Scientist: The target is a MaoC family dehydratase from the Terrabacteria group: MGTQGHGYVGGPLFEDFSVGQRILHSGRTITQADNIWFTLLTCNNNPLHIDERYAAGTEFGRLVINSALTIALATGLTVNEFSRNGINLGWENVRLPNPLFPGDTLWCETFILECRTSRSKPEMGIVTGRTIGRNQADLVVISFERSILVYRKPGVPDIASRVSEEDSDQFGSE

The starting design is a 78-residue minibinder: MKDKVIFEFDDEELAYKIVRAIADADEEADEVNEDLVEILKEEISKYFDDEEIDELEDILERVLEAIENGKTVEFKEI

Predicted structure:
Amino acid sequence: MGTQGHGYVGGPLFEDFSVGQRILHSGRTITQADNIWFTLLTCNNNPLHIDERYAAGTEFGRLVINSALTIALATGLTVNEFSRNGINLGWENVRLPNPLFPGDTLWCETFILECRTSRSKPEMGIVTGRTIGRNQADLVVISFERSILVYRKPGVPDIASRVSEEDSDQFGSE
Amino acid sequence: MKDKVIFEFDDEELAYKIVRAIADADEEADEVNEDLVEILKEEISKYFDDEEIDELEDILERVLEAIENGKTVEFKEI
Repeated sequence: MGTQGHGYVGGPLFEDFSVGQRILHSGRTITQADNIWFTLLTCNNNPLHIDERYAAGTEFGRLVINSALTIALATGLTVNEFSRNGINLGWENVRLPNPLFPGDTLWCETFILECRTSRSKPEMGIVTGRTIGRNQADLVVISFERSILVYRKPGVPDIASRVSEEDSDQFGSE
Repeated sequence: MKDKVIFEFDDEELAYKIVRAIADADEEADEVNEDLVEILKEEISKYFDDEEIDELEDILERVLEAIENGKTVEFKEI
């Protein structure tokens, strides 16, 4: 069972979702090192994220985690239980009601709002979920809705689904 | 331990509105640590008018009861 040729072991498929389902995701503590790396990588020049003296003078009183990093982290925390076998169709209604600070721990949950089959891609379904991220004080720091195009369960798969070394190199880009 | 109540349905819009009301209530209740059931009643009124609430009284009361008992509400398509 070790290595599968080109399927992804684990992660839900379309039929594994139910409307109303509540999915709890793993948490992660966010550090200023994460914040510095992301801020520099993304060319975000807002001193609120990297200038401690400047941040101390704001209404926050301290460095704040880059908002785009919070979106990326919340999205990433959902992968194993929501989007592992899917393709993002979009994010909607992104809200950041409370700040996230270095040292905070982020936990996320996803409510499944809708499940429907795809007419244009009958091997796939569309699942819409709302992800809510909270800190250690149970304050909502992020909320968004996201639709994914996710693979449906195949029949009983044959081992013949293994591909040659050449073909496996050509499986879709990012 | 009771963890979910499953409703069978053939009205996707009804299920969608109920689940959205629950999600909205959950998001607000945890933030302010208030009674989830009371917040859910308020959220339901945002998705359904008074006539709809009267027509759907039976299912909405069962949803409120499930949430009050700490259960998750799921909808299974018929």

How does it sit?

Colleague: The structures and the effects of substitutions all come from computer prediction, with nothing measured in a lab. The binder's first helix lies across the target's strands. Binder Y16, V19 and R20 gather around target L113, A23 rests on target F111, and R20, D24, D26 and E27 form salt bridges. In the binder's second strand, F75 makes a backbone-to-backbone hydrogen bond with target V19.

Scientist: With that as the template, what does V19Y/E74A do?

Colleague: Binder V19, in the helix, nestles against target V19, G20 and L113, while E74, in the second strand, touches target Q21. The pair is predicted to be severely damaging. No reliable pose emerges. Tyrosine may be too large for the valine's space, but the substitutions cannot be judged separately.

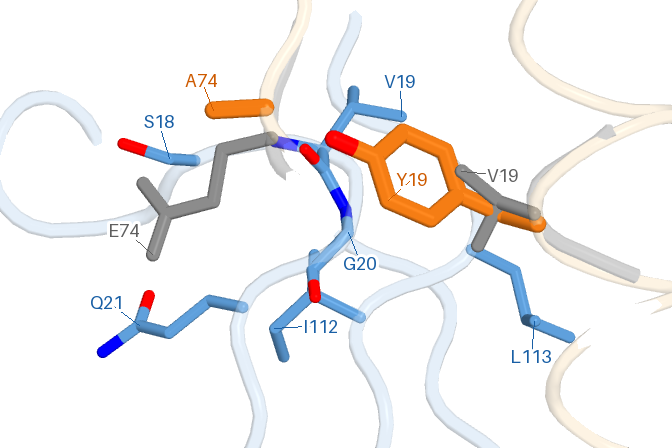
V19Y/E74A laid onto the template's pose near target V19, G20, Q21 and L113, with old side chains gray, new ones orange and target residues blue. Here and below, any dashes link polar atoms that lie close in one sampled model; some don't hold up in repeat predictions, and the text doesn't count them.

Scientist: What about D26Y, further along the helix?

Colleague: D26 touches target F111 and has a salt bridge and a backbone hydrogen bond with target R134, but lies near the target's negatively charged E109. Tyrosine is strongly favored by the calculation, and this variant becomes the template. The pose shifts, and Y26 lies against target R22 and F111, keeping the hydrogen bond without the salt bridge. The ring probably covers this surface better, and relief of charge repulsion may contribute.

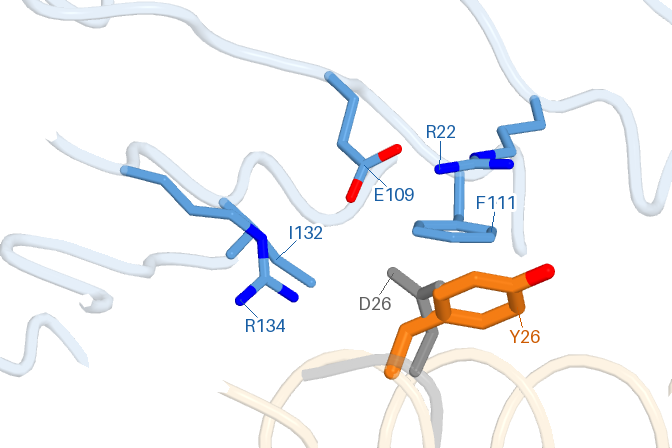
D26Y beside target R22, E109, F111 and R134.

Scientist: And removing the hydroxyl with Y26F?

Colleague: Against tyrosine on target R22 and F111, phenylalanine is predicted to be neutral, so Y26 stays. F26 makes the same contacts, including the backbone hydrogen bond to R134, which suggests the hydroxyl adds little.

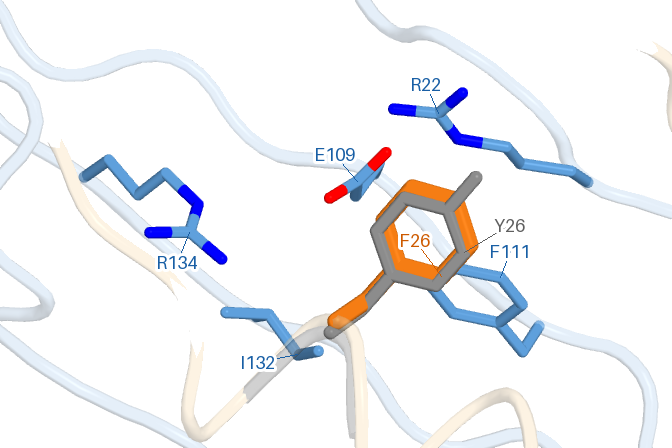
Y26F with target R22, F111 and R134.

Scientist: How does Y26Q fare?

Colleague: It replaces the ring on target R22 and F111 with a flexible amide. The predicted effect is strongly negative, and the binder cannot be placed with confidence. Glutamine is uncharged too, so merely lacking aspartate's charge seems insufficient here.

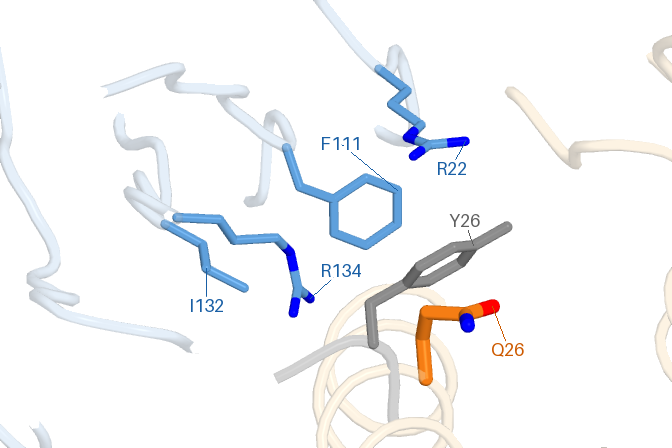
Y26Q near target R22, F111 and R134.

Scientist: What happens with A23E?

Colleague: In the template, this helix alanine sits against target F111 and R130. Glutamate is computed to be highly unfavorable. There is no dependable pose to inspect, but a larger, charged group probably cannot fit where the helix approaches so closely, even with an arginine nearby.

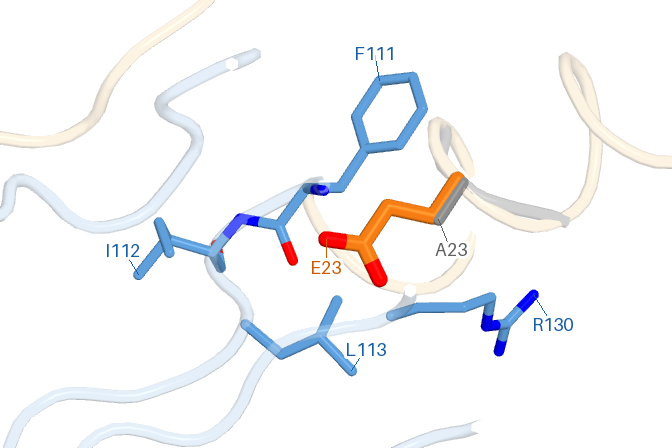
A23E laid onto the template's pose, with target F111, L113 and R130.

Scientist: And D24N/Y26K together?

Colleague: Binder D24 forms a salt bridge with target R130, and Y26 covers target R22 and F111. This variant is predicted to be very deleterious, and its placement is uncertain. Lysine removes the ring and brings positive charge toward target arginines, while asparagine gives up the charge that pairs with R130. Either could contribute.

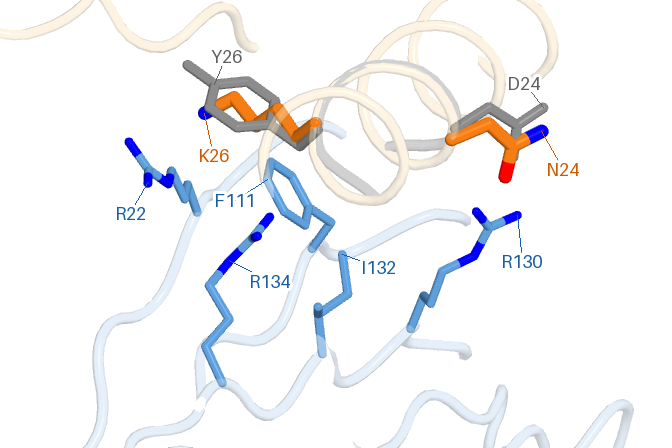
D24N/Y26K laid onto the template's pose, with target R22, F111, R130 and R134.

Scientist: What about an acid there, Y26E?

Colleague: Again the ring leaves target R22 and F111, and the change is strongly disfavored by the calculation. Yet E26 forms a salt bridge with R22, touches F111 and keeps the backbone hydrogen bond to R134. Across the residues tried here, aromatic packing appears to matter more than charge pairing.

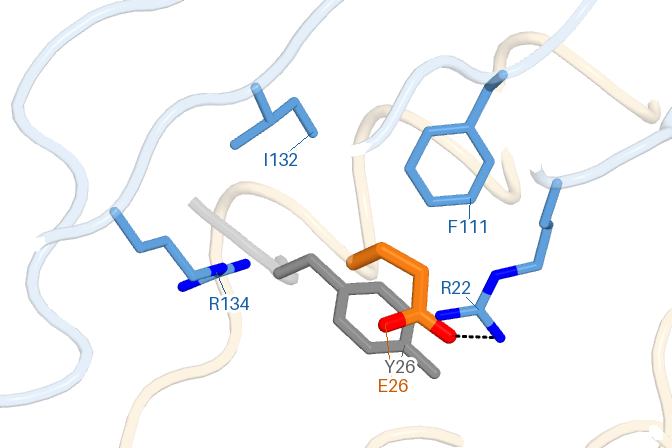
Y26E among target R22, F111, I132 and R134.

Scientist: Earlier in the helix, what does Y16Q do?

Colleague: Y16 leans on target L113 and E114. Glutamine is predicted to be tolerated, with no gain, so the template keeps tyrosine. The pose shifts, and Q16 touches only E114. This ring seems much more dispensable than the one at binder position 26.

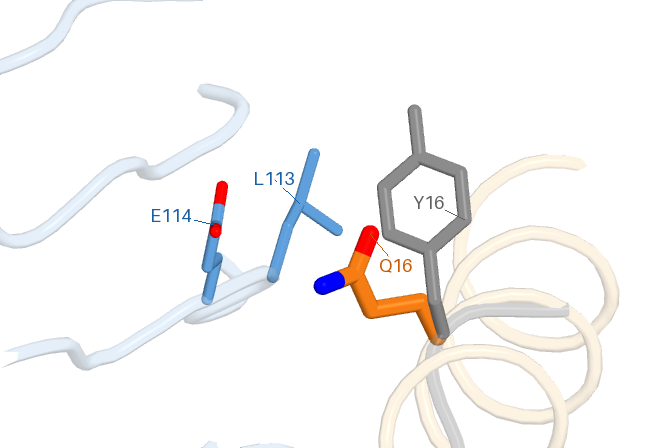
Y16Q with target L113 and E114, the old binder laid onto the new pose.

Scientist: And R20F?

Colleague: R20, in the helix, touches target L113 and forms a salt bridge with E145, though it lies near the target's positive R130. The substitution is computed to be unfavorable. F20 still meets L113, so losing the salt bridge plausibly costs more than removing the repulsion saves.

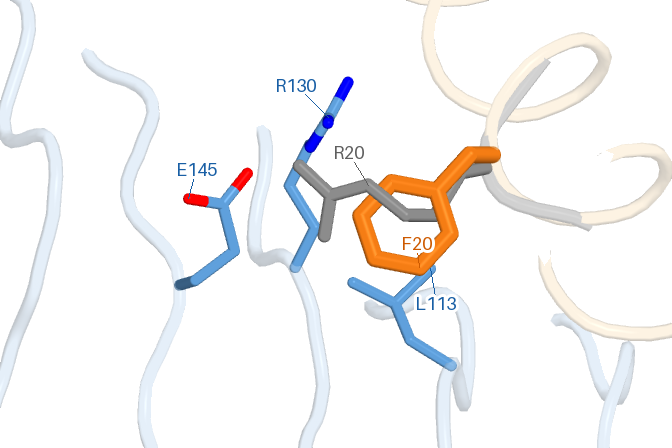
R20F beside target L113, R130 and E145.

Scientist: What about A29L, in the loop after the helix?

Colleague: A29 only grazes target R134. The predicted effect is neutral, and leucine is not carried forward. The pose shifts and L29 makes a backbone hydrogen bond to R134, but its larger side chain apparently finds nothing useful to cover.

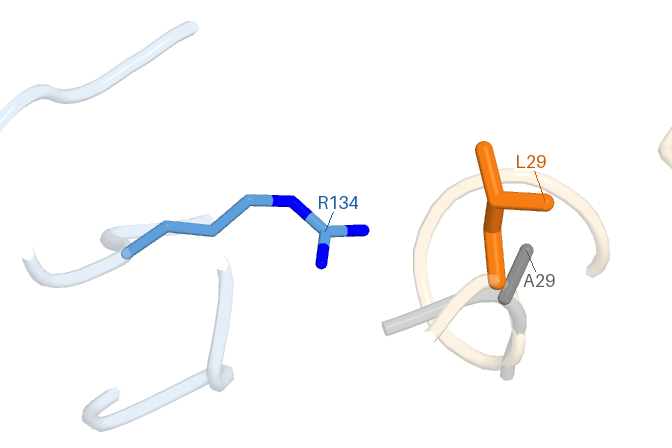
A29L next to target R134.

Scientist: How does D24E compare?

Colleague: It lengthens the acid paired with target R130. That is predicted to be tolerated, leaving the template unchanged. E24 has no persistent target contact, and binder A23 loses its contact with R130, so this salt bridge may be dispensable.

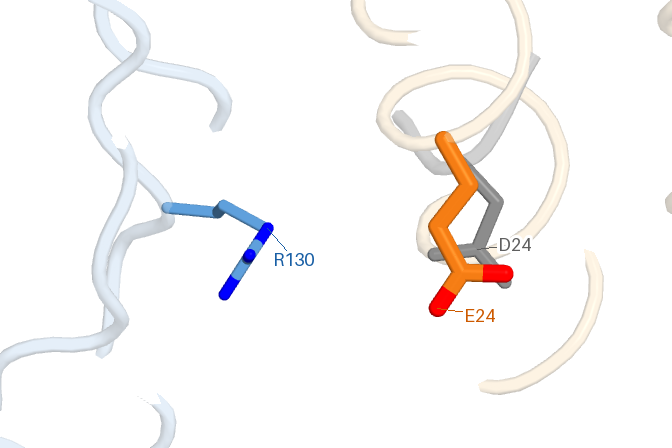
D24E with target R130.

Scientist: And V19L on the binder?

Colleague: The valine fits against target V19, G20 and L113. Leucine is disfavored by the calculation. It reaches the same residues, and binder E74 even gains a contact with target G20, so the contacts alone do not explain it. Perhaps the compact valine suits this spot better than anything larger.

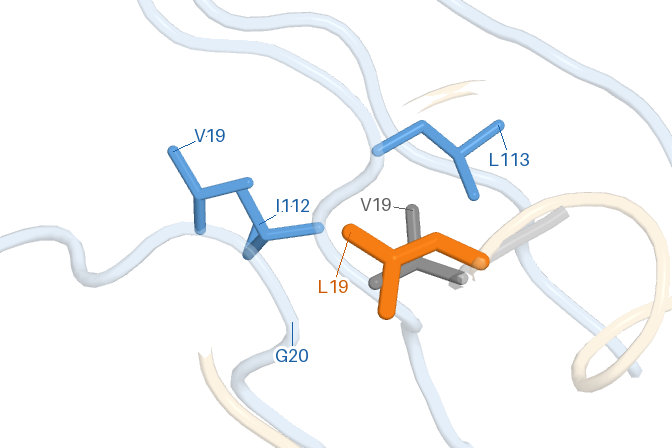
Binder V19L against target V19, G20 and L113.

Scientist: What does R20K/F75L do?

Colleague: Binder R20 touches target L113 and pairs with E145, while F75 hydrogen-bonds to the backbone of target V19. The combination is predicted to be deleterious. Those contacts all survive, as does the nearby like charge of target R130, and L75 adds packing against target V19. The cause is unclear, and neither substitution can be singled out.

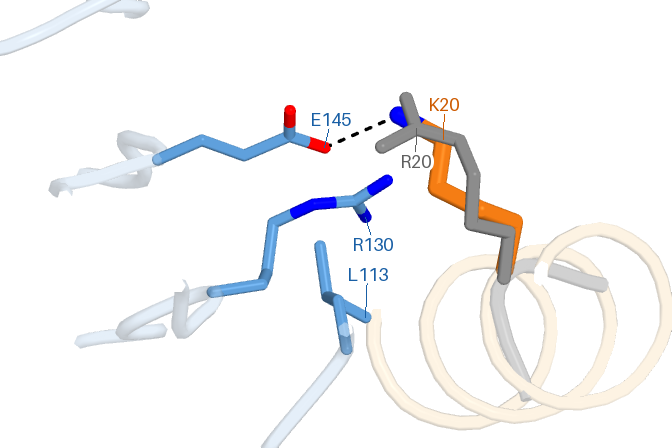
R20K near target L113, R130 and E145.

Scientist: What about V73L, in the second strand?

Colleague: V73 just brushes target V19 and G20. Leucine is computed to be very unfavorable. It makes only glancing contact with those residues and target Q21, while binder E74 loses its packing on Q21. The added bulk may disturb how the strand settles.

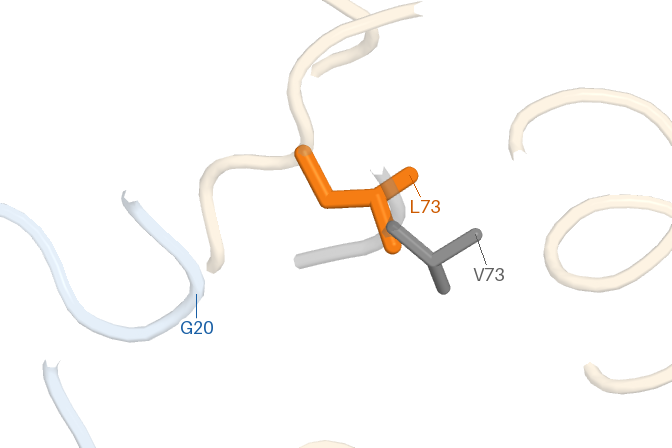
V73L beside target G20.

Scientist: And D24E/V32F?

Colleague: D24 pairs with target R130, whereas V32, in a binder loop, has no lasting target contact. Together they are predicted to be neutral, and neither is kept. In a shifted pose, E24 retains the salt bridge this time, though binder A23 again loses contact with R130. F32 finds no steady partner. A similar outcome with or without the bridge suggests it contributes little.

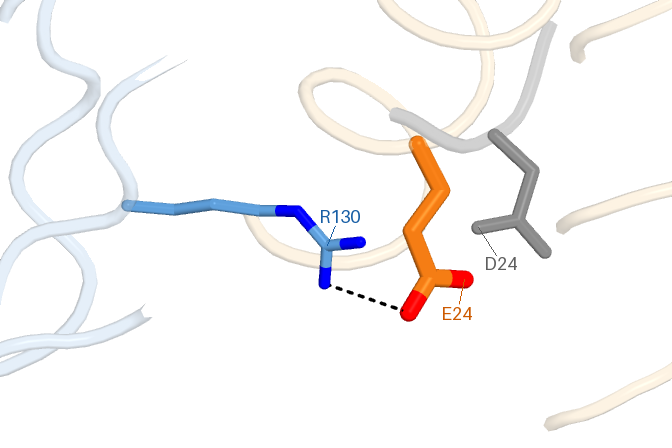
D24E alongside target R130.

Scientist: How does V73F fare?

Colleague: It puts a ring where valine skims target V19 and G20. The predicted effect is strongly negative. F73 only lightly touches target G20, Q21 and R22. As with leucine, extra size seems poorly accommodated, although such faint contacts reveal little about why.

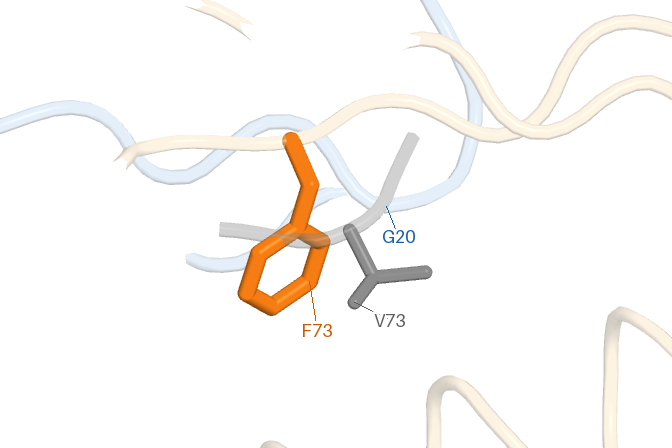
V73F near target G20.

Scientist: Back in the helix, what about E27L?

Colleague: E27 forms salt bridges with target R95 and R130, hydrogen-bonds to S143 and rests on I132. Leucine is predicted to be highly damaging. It touches target I132 and V140, but the polar interactions vanish, and binder A23 loses contact with R130. Hydrophobic contact apparently cannot replace a carboxylate so well matched to its surroundings.

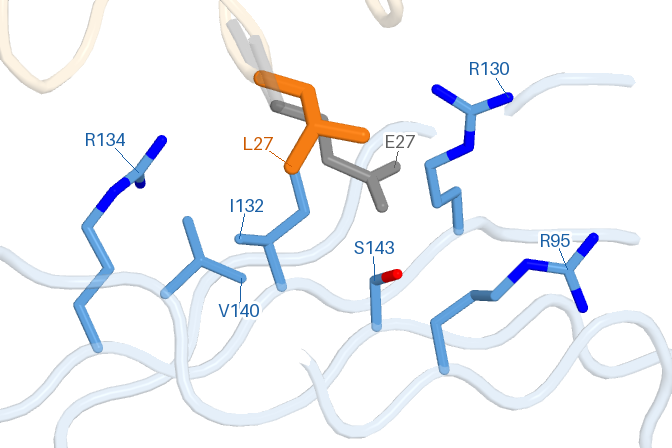
E27L among target R95, R130, I132, V140 and S143.

Scientist: And M1G/V73P?

Colleague: M1, at the binder's N terminus, makes no stable target contact, and V73 lightly touches target V19 and G20. The pair is predicted to be advantageous and becomes the template. G1 likewise has no stable contact and P73 grazes the same residues, so their contacts do not explain the gain. Compact, rigid proline may hold the strand in a suitable shape, but neither substitution is tested alone.

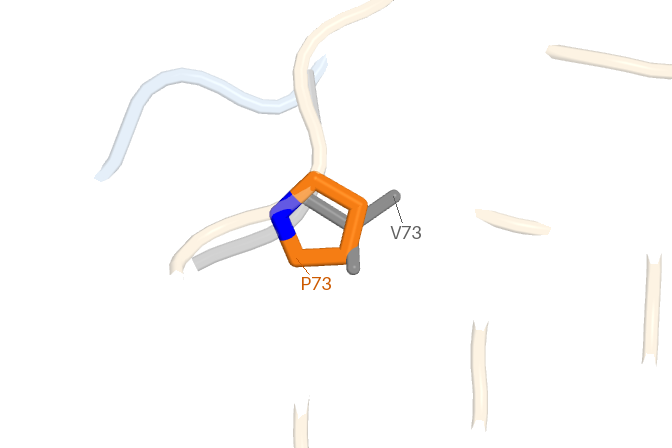
V73P, with no target residue close enough to be drawn.

Scientist: Which design is best overall?

Colleague: The one carrying M1G/D26Y/V73P, which the calculation strongly favors over the start: GKDKVIFEFDDEELAYKIVRAIADAYEEADEVNEDLVEILKEEISKYFDDEEIDELEDILERVLEAIENGKTPEFKEI

Its interface is confidently predicted and retains the central helix contacts. Binder E12 and E13 also form salt bridges with target R116, and R20 pairs with target E114 as well as E145. Binder Y16 hydrogen-bonds to the backbone of target C115, and E74 to target S18.

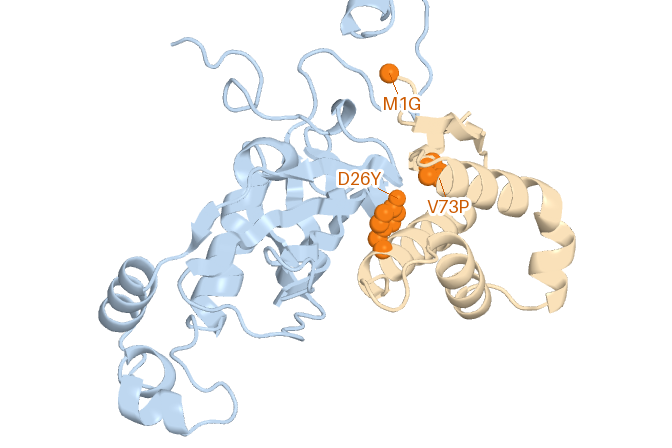
The final complex, with the target pale blue, the binder pale orange and side chains that differ from the start as orange spheres.

Scientist: So what does this target want from a binder?

Colleague: The predictions favor a helix with an aromatic ring at position 26, tyrosine or phenylalanine, against target R22 and F111, and glutamate at 27 to meet target R95, R130 and S143. They favor small alanine at 23 over target F111, compact valine at 19 beside target G20 and L113, and arginine at 20 reaching target E145. Alongside, a binder strand hydrogen-bonds to the backbone of target V19, with proline at 73 favored at least in combination with glycine at 1.

Binder positions 16, 24, 29 and 32 appear more forgiving, for the few substitutions tried. The predictions argue against extra bulk at 19 or 73, a long acid at 23, a nonaromatic polar residue at 26, and trading the salt bridges at 20 or 27 for hydrophobic contact.